# Nanobody edits against an Azospirillum helix-turn-helix regulator

The target was a helix-turn-helix transcriptional regulator from Azospirillum.

Target sequence: MSAGTDLMRVTNILCRERARQGRTQNEVARSMGRTQTTLSRYENGSMLPDVEALFQWAAALGGRVVVEFPKEDA

Starting nanobody, numbered sequentially along the chain: QVQLVESGGGLVQAGGSLRLSCAASGSLTDDDVGGWYRQAPGKQRELVAAIVSKVISIYADSVKGRFTISRDNAKNTVYLQMNSLKPGDTAVYYCNLDTEEGGIDYEYWGQGTQVTVSS

Predicted complex (target, then binder):
């Protein structure tokens, strides 16, 4: 399991979710404090978001990326 | 081709719990992304939760703290534990699986399971 692959999986989910919500790249990028061009590059894979951008992107779409450790059944 | 079969839906009173299961016909690995989406009447389908890796998940803010996504690769199954259910959680819940093979991304969906939360 590689961190780079996990990052791309997260960005793919966020890209798909933006499209499903019907929101534009410009609208979402502004809520992140980023440019539309930057978000376009995140979505097509030509640029990877840093950790701050990733969390801002998820929050802009009404979601949250979490790190969870598996629990044993109660 | 992967087939997904959801189970565990039903009618439950508010405050109750349900556990949804999504059995995949093929082997699941940590490279596959499992997800749950829901669609209420008159609304667009929305992401509920996705499990990206063993420790990385994404949740909608509306279900954070109440729902937990998990997966058991030995059983080829993705789960959604839903606690503290509210009438607003009433929807058809769809399992999703994103896979990659030979550089090509594949997206699979189940047929859905109804969850109805009564007040």
């Amino acid at each position: 399991m590689s961190a780079g692959t996990d990052l791309m999986r997260v960005t793919n989910i966020l890209c798909r979710e933006r499209a499903r919500q019907g929101r534009t790249q410009n609208e979402v990028a502004r809520s992140m404090g980023r440019t539309q061009t930057t978000l376009s590059r995140y979505e097509n894979g030509s640029m990877l978001p840093d950790v701050e951008a990733l969390f801002q992107w998820a929050a802009a779409l009404g979601g949250r990326v979490v790190v969870e450790f598996p629990k044993e059944d109660a | 081709q992967v087939q997904l079969v959801e189970s565990g839906g039903g009618l439950v009173q508010a405050g109750g719990s349900l556990r949804l299961s999504c059995a995949a016909s093929g082997s699941l690995t940590d490279d596959d992304v499992g997800g749950w989406y829901r669609q209420a009447p008159g609304k667009q389908r929305e992401l509920v939760a996705a499990i990206v890796s063993k420790v990385i998940s994404i949740y909608a803010d509306s279900v954070k703290g109440r729902f937990t996504i998990s997966r058991d690769n030995a059983k080829n199954t993705v789960y959604l534990q839903m606690n503290s259910l509210k009438p607003g959680d009433t929807a058809v819940y769809y399992c999703n699986l994103d896979t990659e093979e030979g550089g090509i991304d594949y997206e699979y969906w189940g047929q859905g399971t109804q969850v109805t939360v009564s007040s």

All structures were computer models, and every effect on binding was predicted from them rather than measured.

## Ser57→Thr

Ser57→Thr, in the binder's CDR2, gave a predicted loss. Threonine kept the backbone hydrogen bond to target Val66 and added packing and a hydrogen bond with target Glu68. However, binder Val52 lost its packing against target Asp6, which may have outweighed these additions.

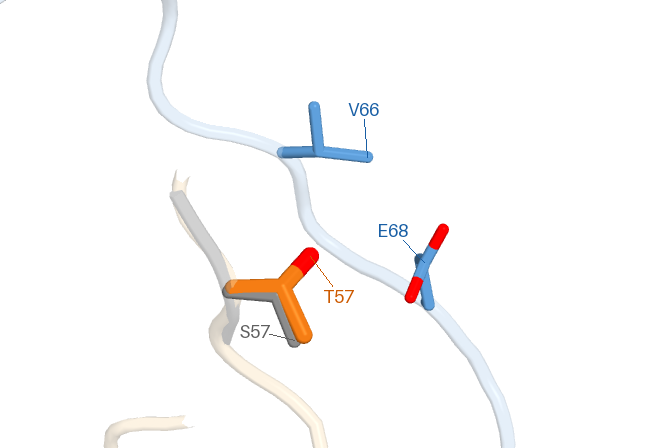
Ser57→Thr near target Val66 and Glu68, with the old side chain gray, the new one orange and target residues blue. Here and below, any dashes link polar atoms that lie close in one sampled model; the description keeps to bonds found in a majority of the models.

## Ser53→Ile/Lys54→Leu

A large predicted loss followed Ser53→Ile/Lys54→Leu in CDR2. Ser53 had grazed target Met1 and Asp6, and Lys54 had grazed target Glu68 and Pro70. With hydrophobic side chains at both positions, the binder could not be placed reliably, suggesting that even lightly contacting positions were constrained.

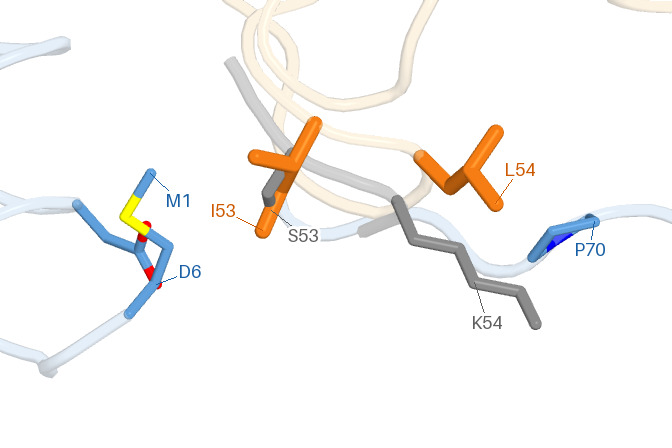
Ser53→Ile/Lys54→Leu with target Met1, Asp6 and Pro70.

## Asp31→Arg/Asn96→Ser

Asp31→Arg/Asn96→Ser produced a predicted gain and became the incumbent. In CDR1, residue 31 kept its backbone hydrogen bond to target Arg9 but exchanged a salt bridge for a close approach of like charges. In CDR3, Asn96 had brushed target Arg16, whereas serine had no consistent partner. These contacts did not explain the gain, and neither edit was tested alone.

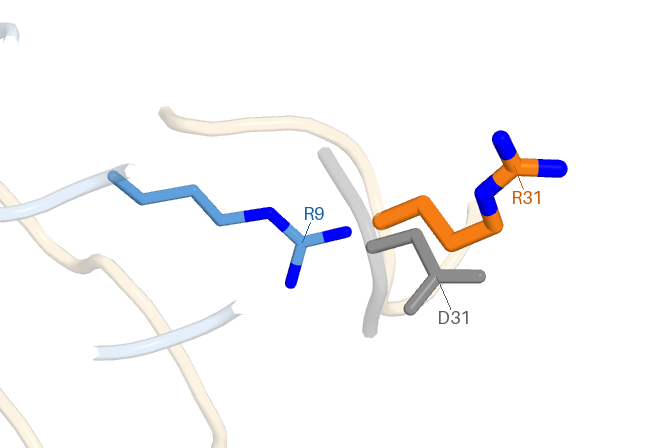
Asp31→Arg beside target Arg9.

## Ser53→Arg

Ser53→Arg caused a large predicted loss. The serine had only skimmed target Asp6, and although arginine might have paired with that carboxylate, no dependable binding mode emerged. Position 53 probably had little room for a long side chain.

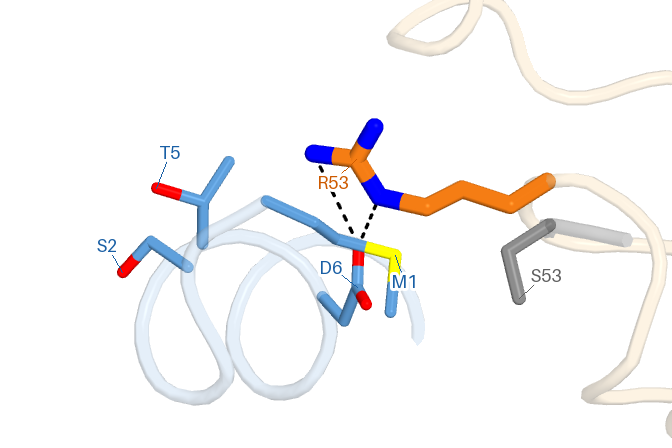
Ser53→Arg with target Met1, Ser2, Thr5 and Asp6.

## Val55→Lys/Tyr59→Ser

The CDR2 pair Val55→Lys/Tyr59→Ser resulted in a predicted loss. The main-chain hydrogen bonds survived, from residue 55 to target Glu68 and from residue 59 to target Arg64, and binder Ser53 gained a hydrogen bond to target Asp6. Missing were the tyrosine's packing against target Val66 and its hydrogen bond to Glu68, a plausible cause, although the lysine may have contributed.

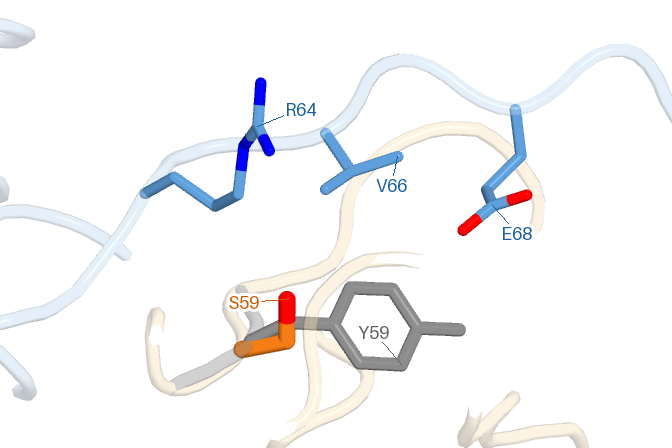
Tyr59→Ser opposite target Arg64, Val66 and Glu68.

## Asp30→Thr/Ser57→Gly

For Asp30→Thr/Ser57→Gly, the prediction was a loss. CDR1 residue 30 gave up a marginal contact with target Arg9, while Gly57 retained the backbone bond to target Val66. Glycine may have loosened the segment that paired with the target's strand, but its effect was not isolated.

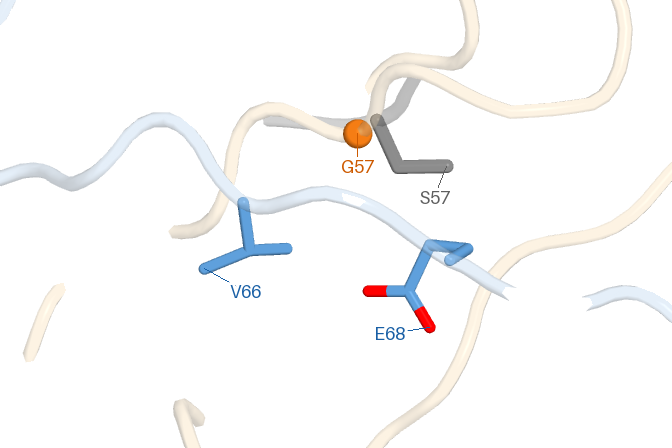
Ser57→Gly near target Val66 and Glu68.

## Asp98→Ile

Asp98→Ile in CDR3 left predicted binding about the same and was not kept. A salt bridge with target Arg16 gave way to packing against the same residue. Arginine offers an aliphatic stem as well as a charge, so one contact may have compensated for the other.

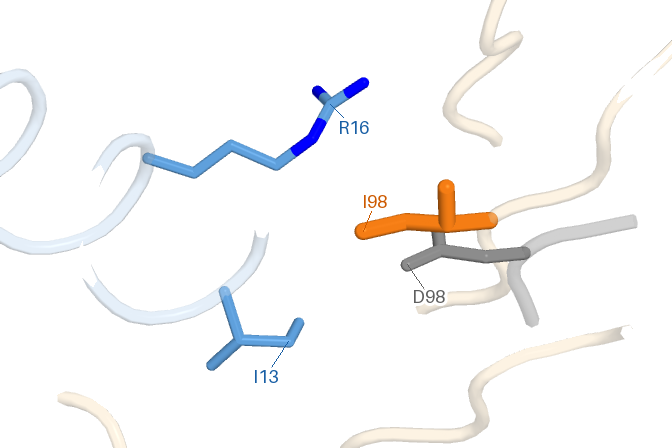
Asp98→Ile with target Ile13 and Arg16.

## Ser53→Leu/Lys54→Tyr

Ser53→Leu/Lys54→Tyr brought a large predicted loss. The original residues had lain at the fringe of the interface, Ser53 by target Asp6 and Lys54 by target Glu68 and Pro70, yet the variant yielded no credible complex. Crowding at position 53 was again a possible cause, while the role of position 54 remained unresolved.

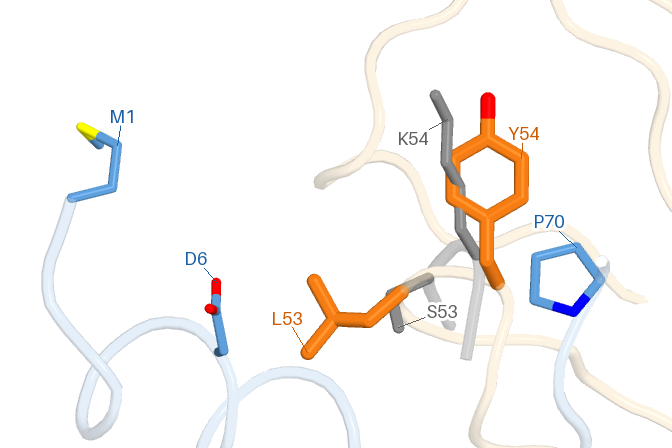
Ser53→Leu/Lys54→Tyr with target Met1, Asp6 and Pro70.

## Arg31→Glu/Ile58→Tyr

Neither a gain nor a loss was predicted for Arg31→Glu/Ile58→Tyr, so the incumbent stood. Glu31 kept the backbone bond to target Arg9 and packed against it. In CDR2, residue 58 traded target Ile13 for Leu14, Gly63 and Arg64. Binder Leu47 also reached target Glu17, and binder Val55 reached target Val67 and Phe69, but the broader contact brought no computed advantage.

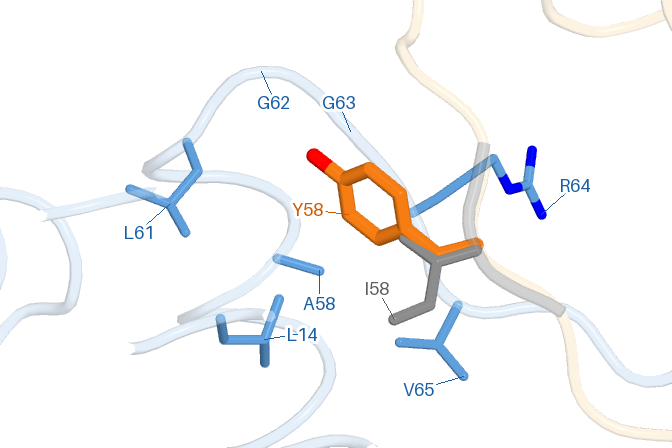
Ile58→Tyr among target residues including Leu14, Gly63 and Arg64.

## Ser53→Gly/Val55→Phe

Ser53→Gly/Val55→Phe gave a large predicted gain, and both edits were carried forward. Phe55 preserved the main-chain bond to target Glu68 and added packing against target Phe69 and Pro70, loop residues whose rings suit an aromatic partner. Gly53, like serine, only grazed target Asp6. The new packing was a plausible source of the gain, but glycine may also have eased the CDR2 turn, and neither edit could be credited alone.

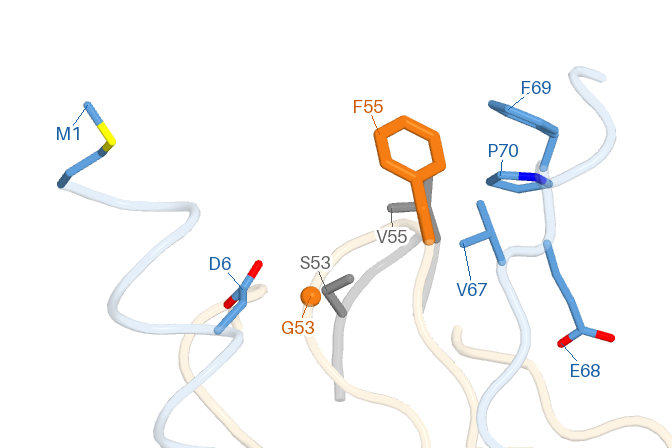
Ser53→Gly/Val55→Phe with target Asp6, Glu68, Phe69 and Pro70.

## Arg31→Gln/Ile58→Val

Arg31→Gln/Ile58→Val made no clear difference to predicted binding and was set aside. Gln31 maintained the backbone bond to target Arg9 and packed there without a like charge. The shorter Val58 retained only glancing contact with target Ile13 and its neighbours, and binder Lys64 came close to the similarly charged target Arg64. These changes may have been small or may have cancelled.

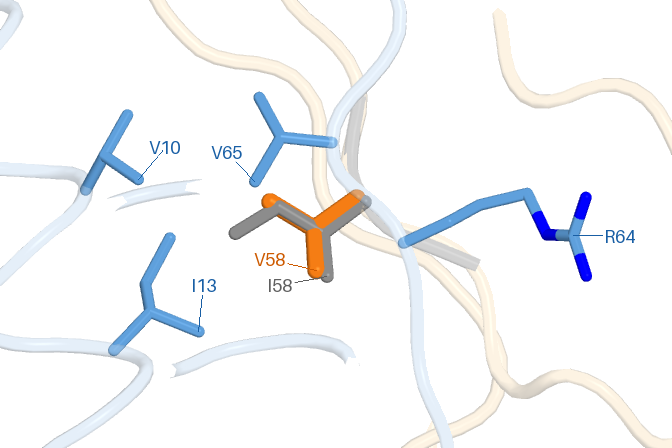
Ile58→Val near target Val10, Ile13, Arg64 and Val65.

## Ser57→Arg

With Ser57→Arg came a predicted gain and a new incumbent. In the preceding incumbent, the serine had hydrogen-bonded to target Glu68. Arginine packed against that glutamate and formed a salt bridge with it, leaving the backbone bond to target Val66 intact. Its length and positive charge probably both suited this acidic site.

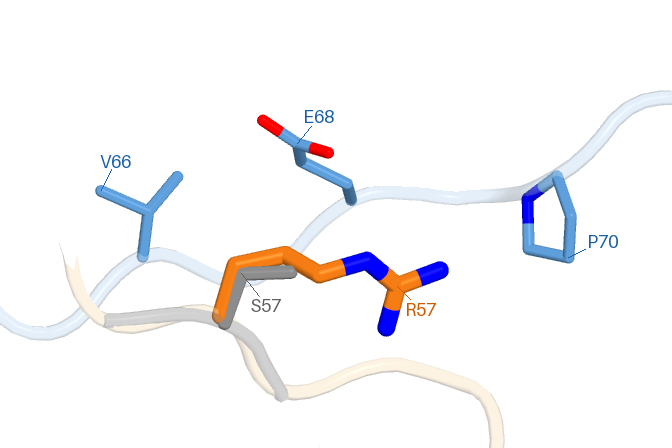
Ser57→Arg with target Val66, Glu68 and Pro70.

## Arg57→Tyr

Arg57→Tyr led to a predicted loss. Tyrosine kept the backbone bond to target Val66 and the packing against target Glu68, but could not supply the salt bridge. Binder Tyr59 also lost its hydrogen bond and packing with Glu68, so bulk at position 57 appeared to be no substitute for charge.

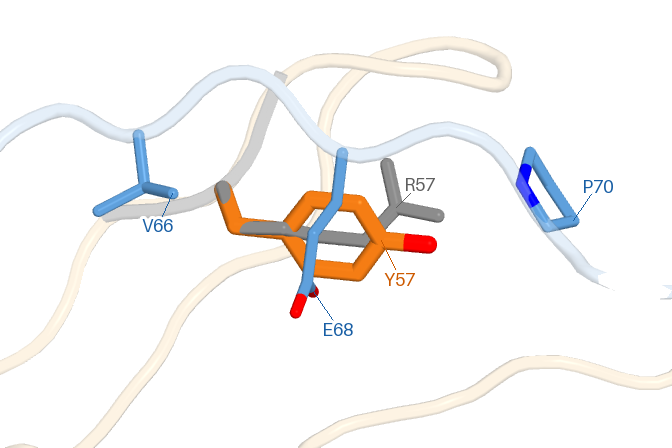
Arg57→Tyr with target Val66, Glu68 and Pro70.

## Tyr59→Gly

A large loss was predicted for Tyr59→Gly. The tyrosine had bonded through its backbone to target Arg64, packed against target Val66 and Glu68, and hydrogen-bonded to Glu68. Without it the binder's placement became uncertain, probably because glycine both removed the ring and made the strand more flexible.

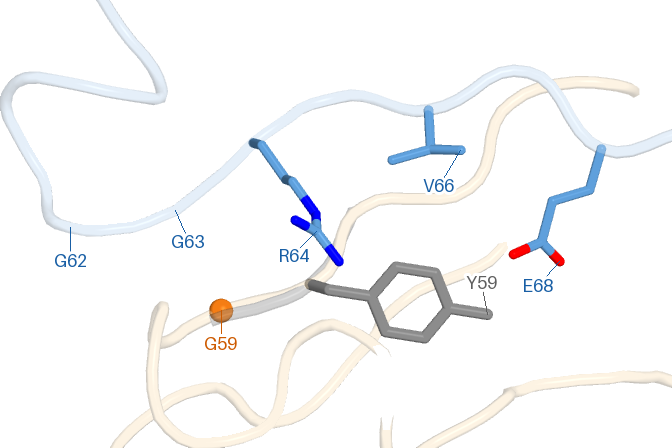
Tyr59→Gly laid onto the incumbent's pose, near target Arg64, Val66 and Glu68.

## Ile58→His

The outcome of Ile58→His was a large predicted loss. Isoleucine had rested against Ile13 on the target's helix, whereas the histidine variant could not be positioned with confidence. Since tyrosine and valine had been tolerated in paired edits, size alone was an unlikely cause, and the polar imidazole may have suited this hydrophobic site poorly.

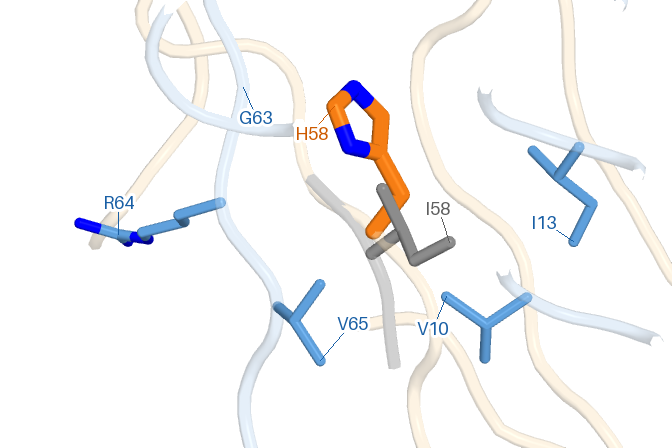
Ile58→His laid onto the incumbent's pose, near target Val10, Ile13 and Val65.

## Arg57→Lys/Tyr59→Glu

Arg57→Lys/Tyr59→Glu incurred a predicted loss. Lysine reproduced the arginine's contacts, including the salt bridge to target Glu68. Glu59 kept the backbone bond to target Arg64 and packed against it, and binder Ile58 gained packing with target Val10. However, the tyrosine's side-chain contacts were gone and a negative charge now lay near Glu68, making position 59 the likelier, though unproven, cause.

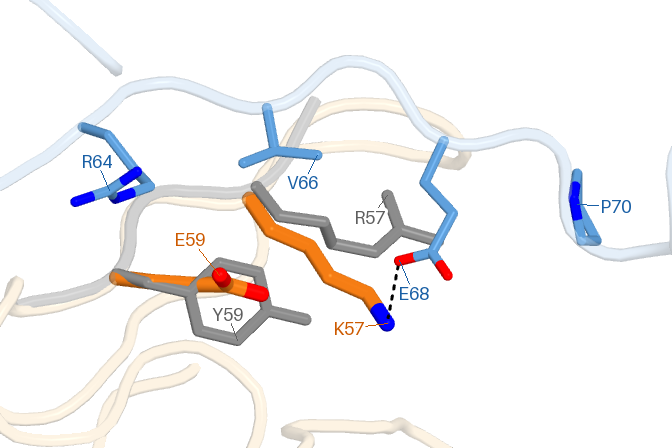
Arg57→Lys/Tyr59→Glu with target Arg64, Val66, Glu68 and Pro70.

## Arg31→Glu

On its own, Arg31→Glu was predicted to be roughly neutral and was not adopted. Glutamate restored a salt bridge with target Arg9 and kept the backbone hydrogen bond. Charge at position 31 therefore seemed to matter little.

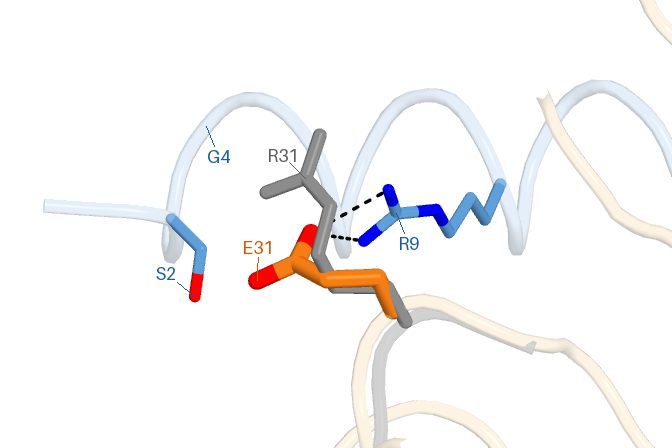
Arg31→Glu with target Ser2, Gly4 and Arg9.

## Arg31→Lys/Tyr59→Pro

Arg31→Lys/Tyr59→Pro produced a large predicted loss, with no trustworthy model of the complex. Lysine conserved the charge at an otherwise tolerant position. Proline was the more probable cause, since it removed the aromatic ring and lacks the amide hydrogen used in strand pairing, which could have disrupted the bond to target Arg64.

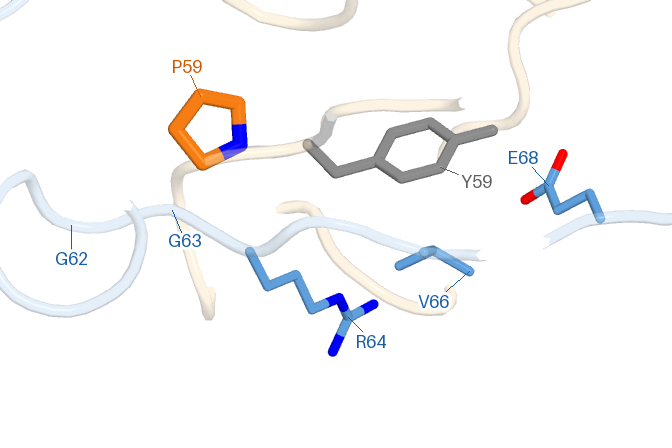
Tyr59→Pro laid onto the incumbent's pose, near target Arg64, Val66 and Glu68.

## Asp31→Arg/Ser53→Gly/Val55→Phe/Ser57→Arg/Asn96→Ser

The best design overall combined these edits, with a confidently modelled interface and a large predicted gain over the start.

Final sequence: QVQLVESGGGLVQAGGSLRLSCAASGSLTDRDVGGWYRQAPGKQRELVAAIVGKFIRIYADSVKGRFTISRDNAKNTVYLQMNSLKPGDTAVYYCSLDTEEGGIDYEYWGQGTQVTVSS

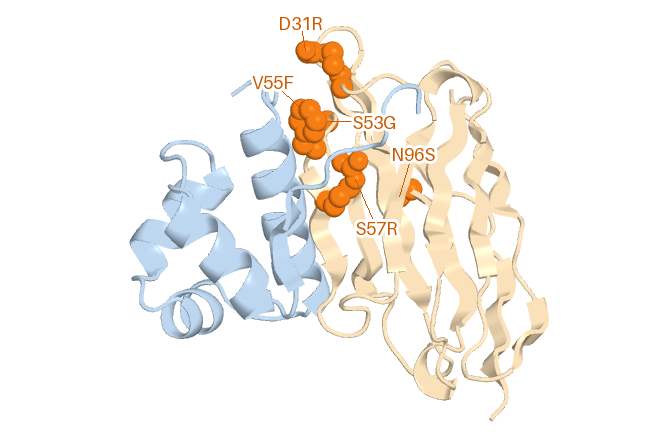
The final complex, with the target pale blue, the binder pale orange and side chains differing from the start as orange spheres.

The predictions favored a binder that ran alongside the target's strand, with backbone hydrogen bonds from binder residues 55, 57, 59 and 61 to target Glu68, Val66, Arg64 and Gly62, respectively. The preferred side chains were a long, positive one at 57 for target Glu68, tyrosine at 59 for target Val66 and Glu68, and phenylalanine at 55 for target Phe69 and Pro70, accompanied by glycine at 53.

Against the target's helix, the favored design kept hydrophobic residues at 33, 52, 56 and 58, and acidic ones at 98 and 107 for target Arg16. Position 98 also tolerated isoleucine, and position 31 accepted either charge. The predictions argued against bulky residues at 53, threonine or tyrosine at 57, histidine at 58, and giving up the binder's Tyr59.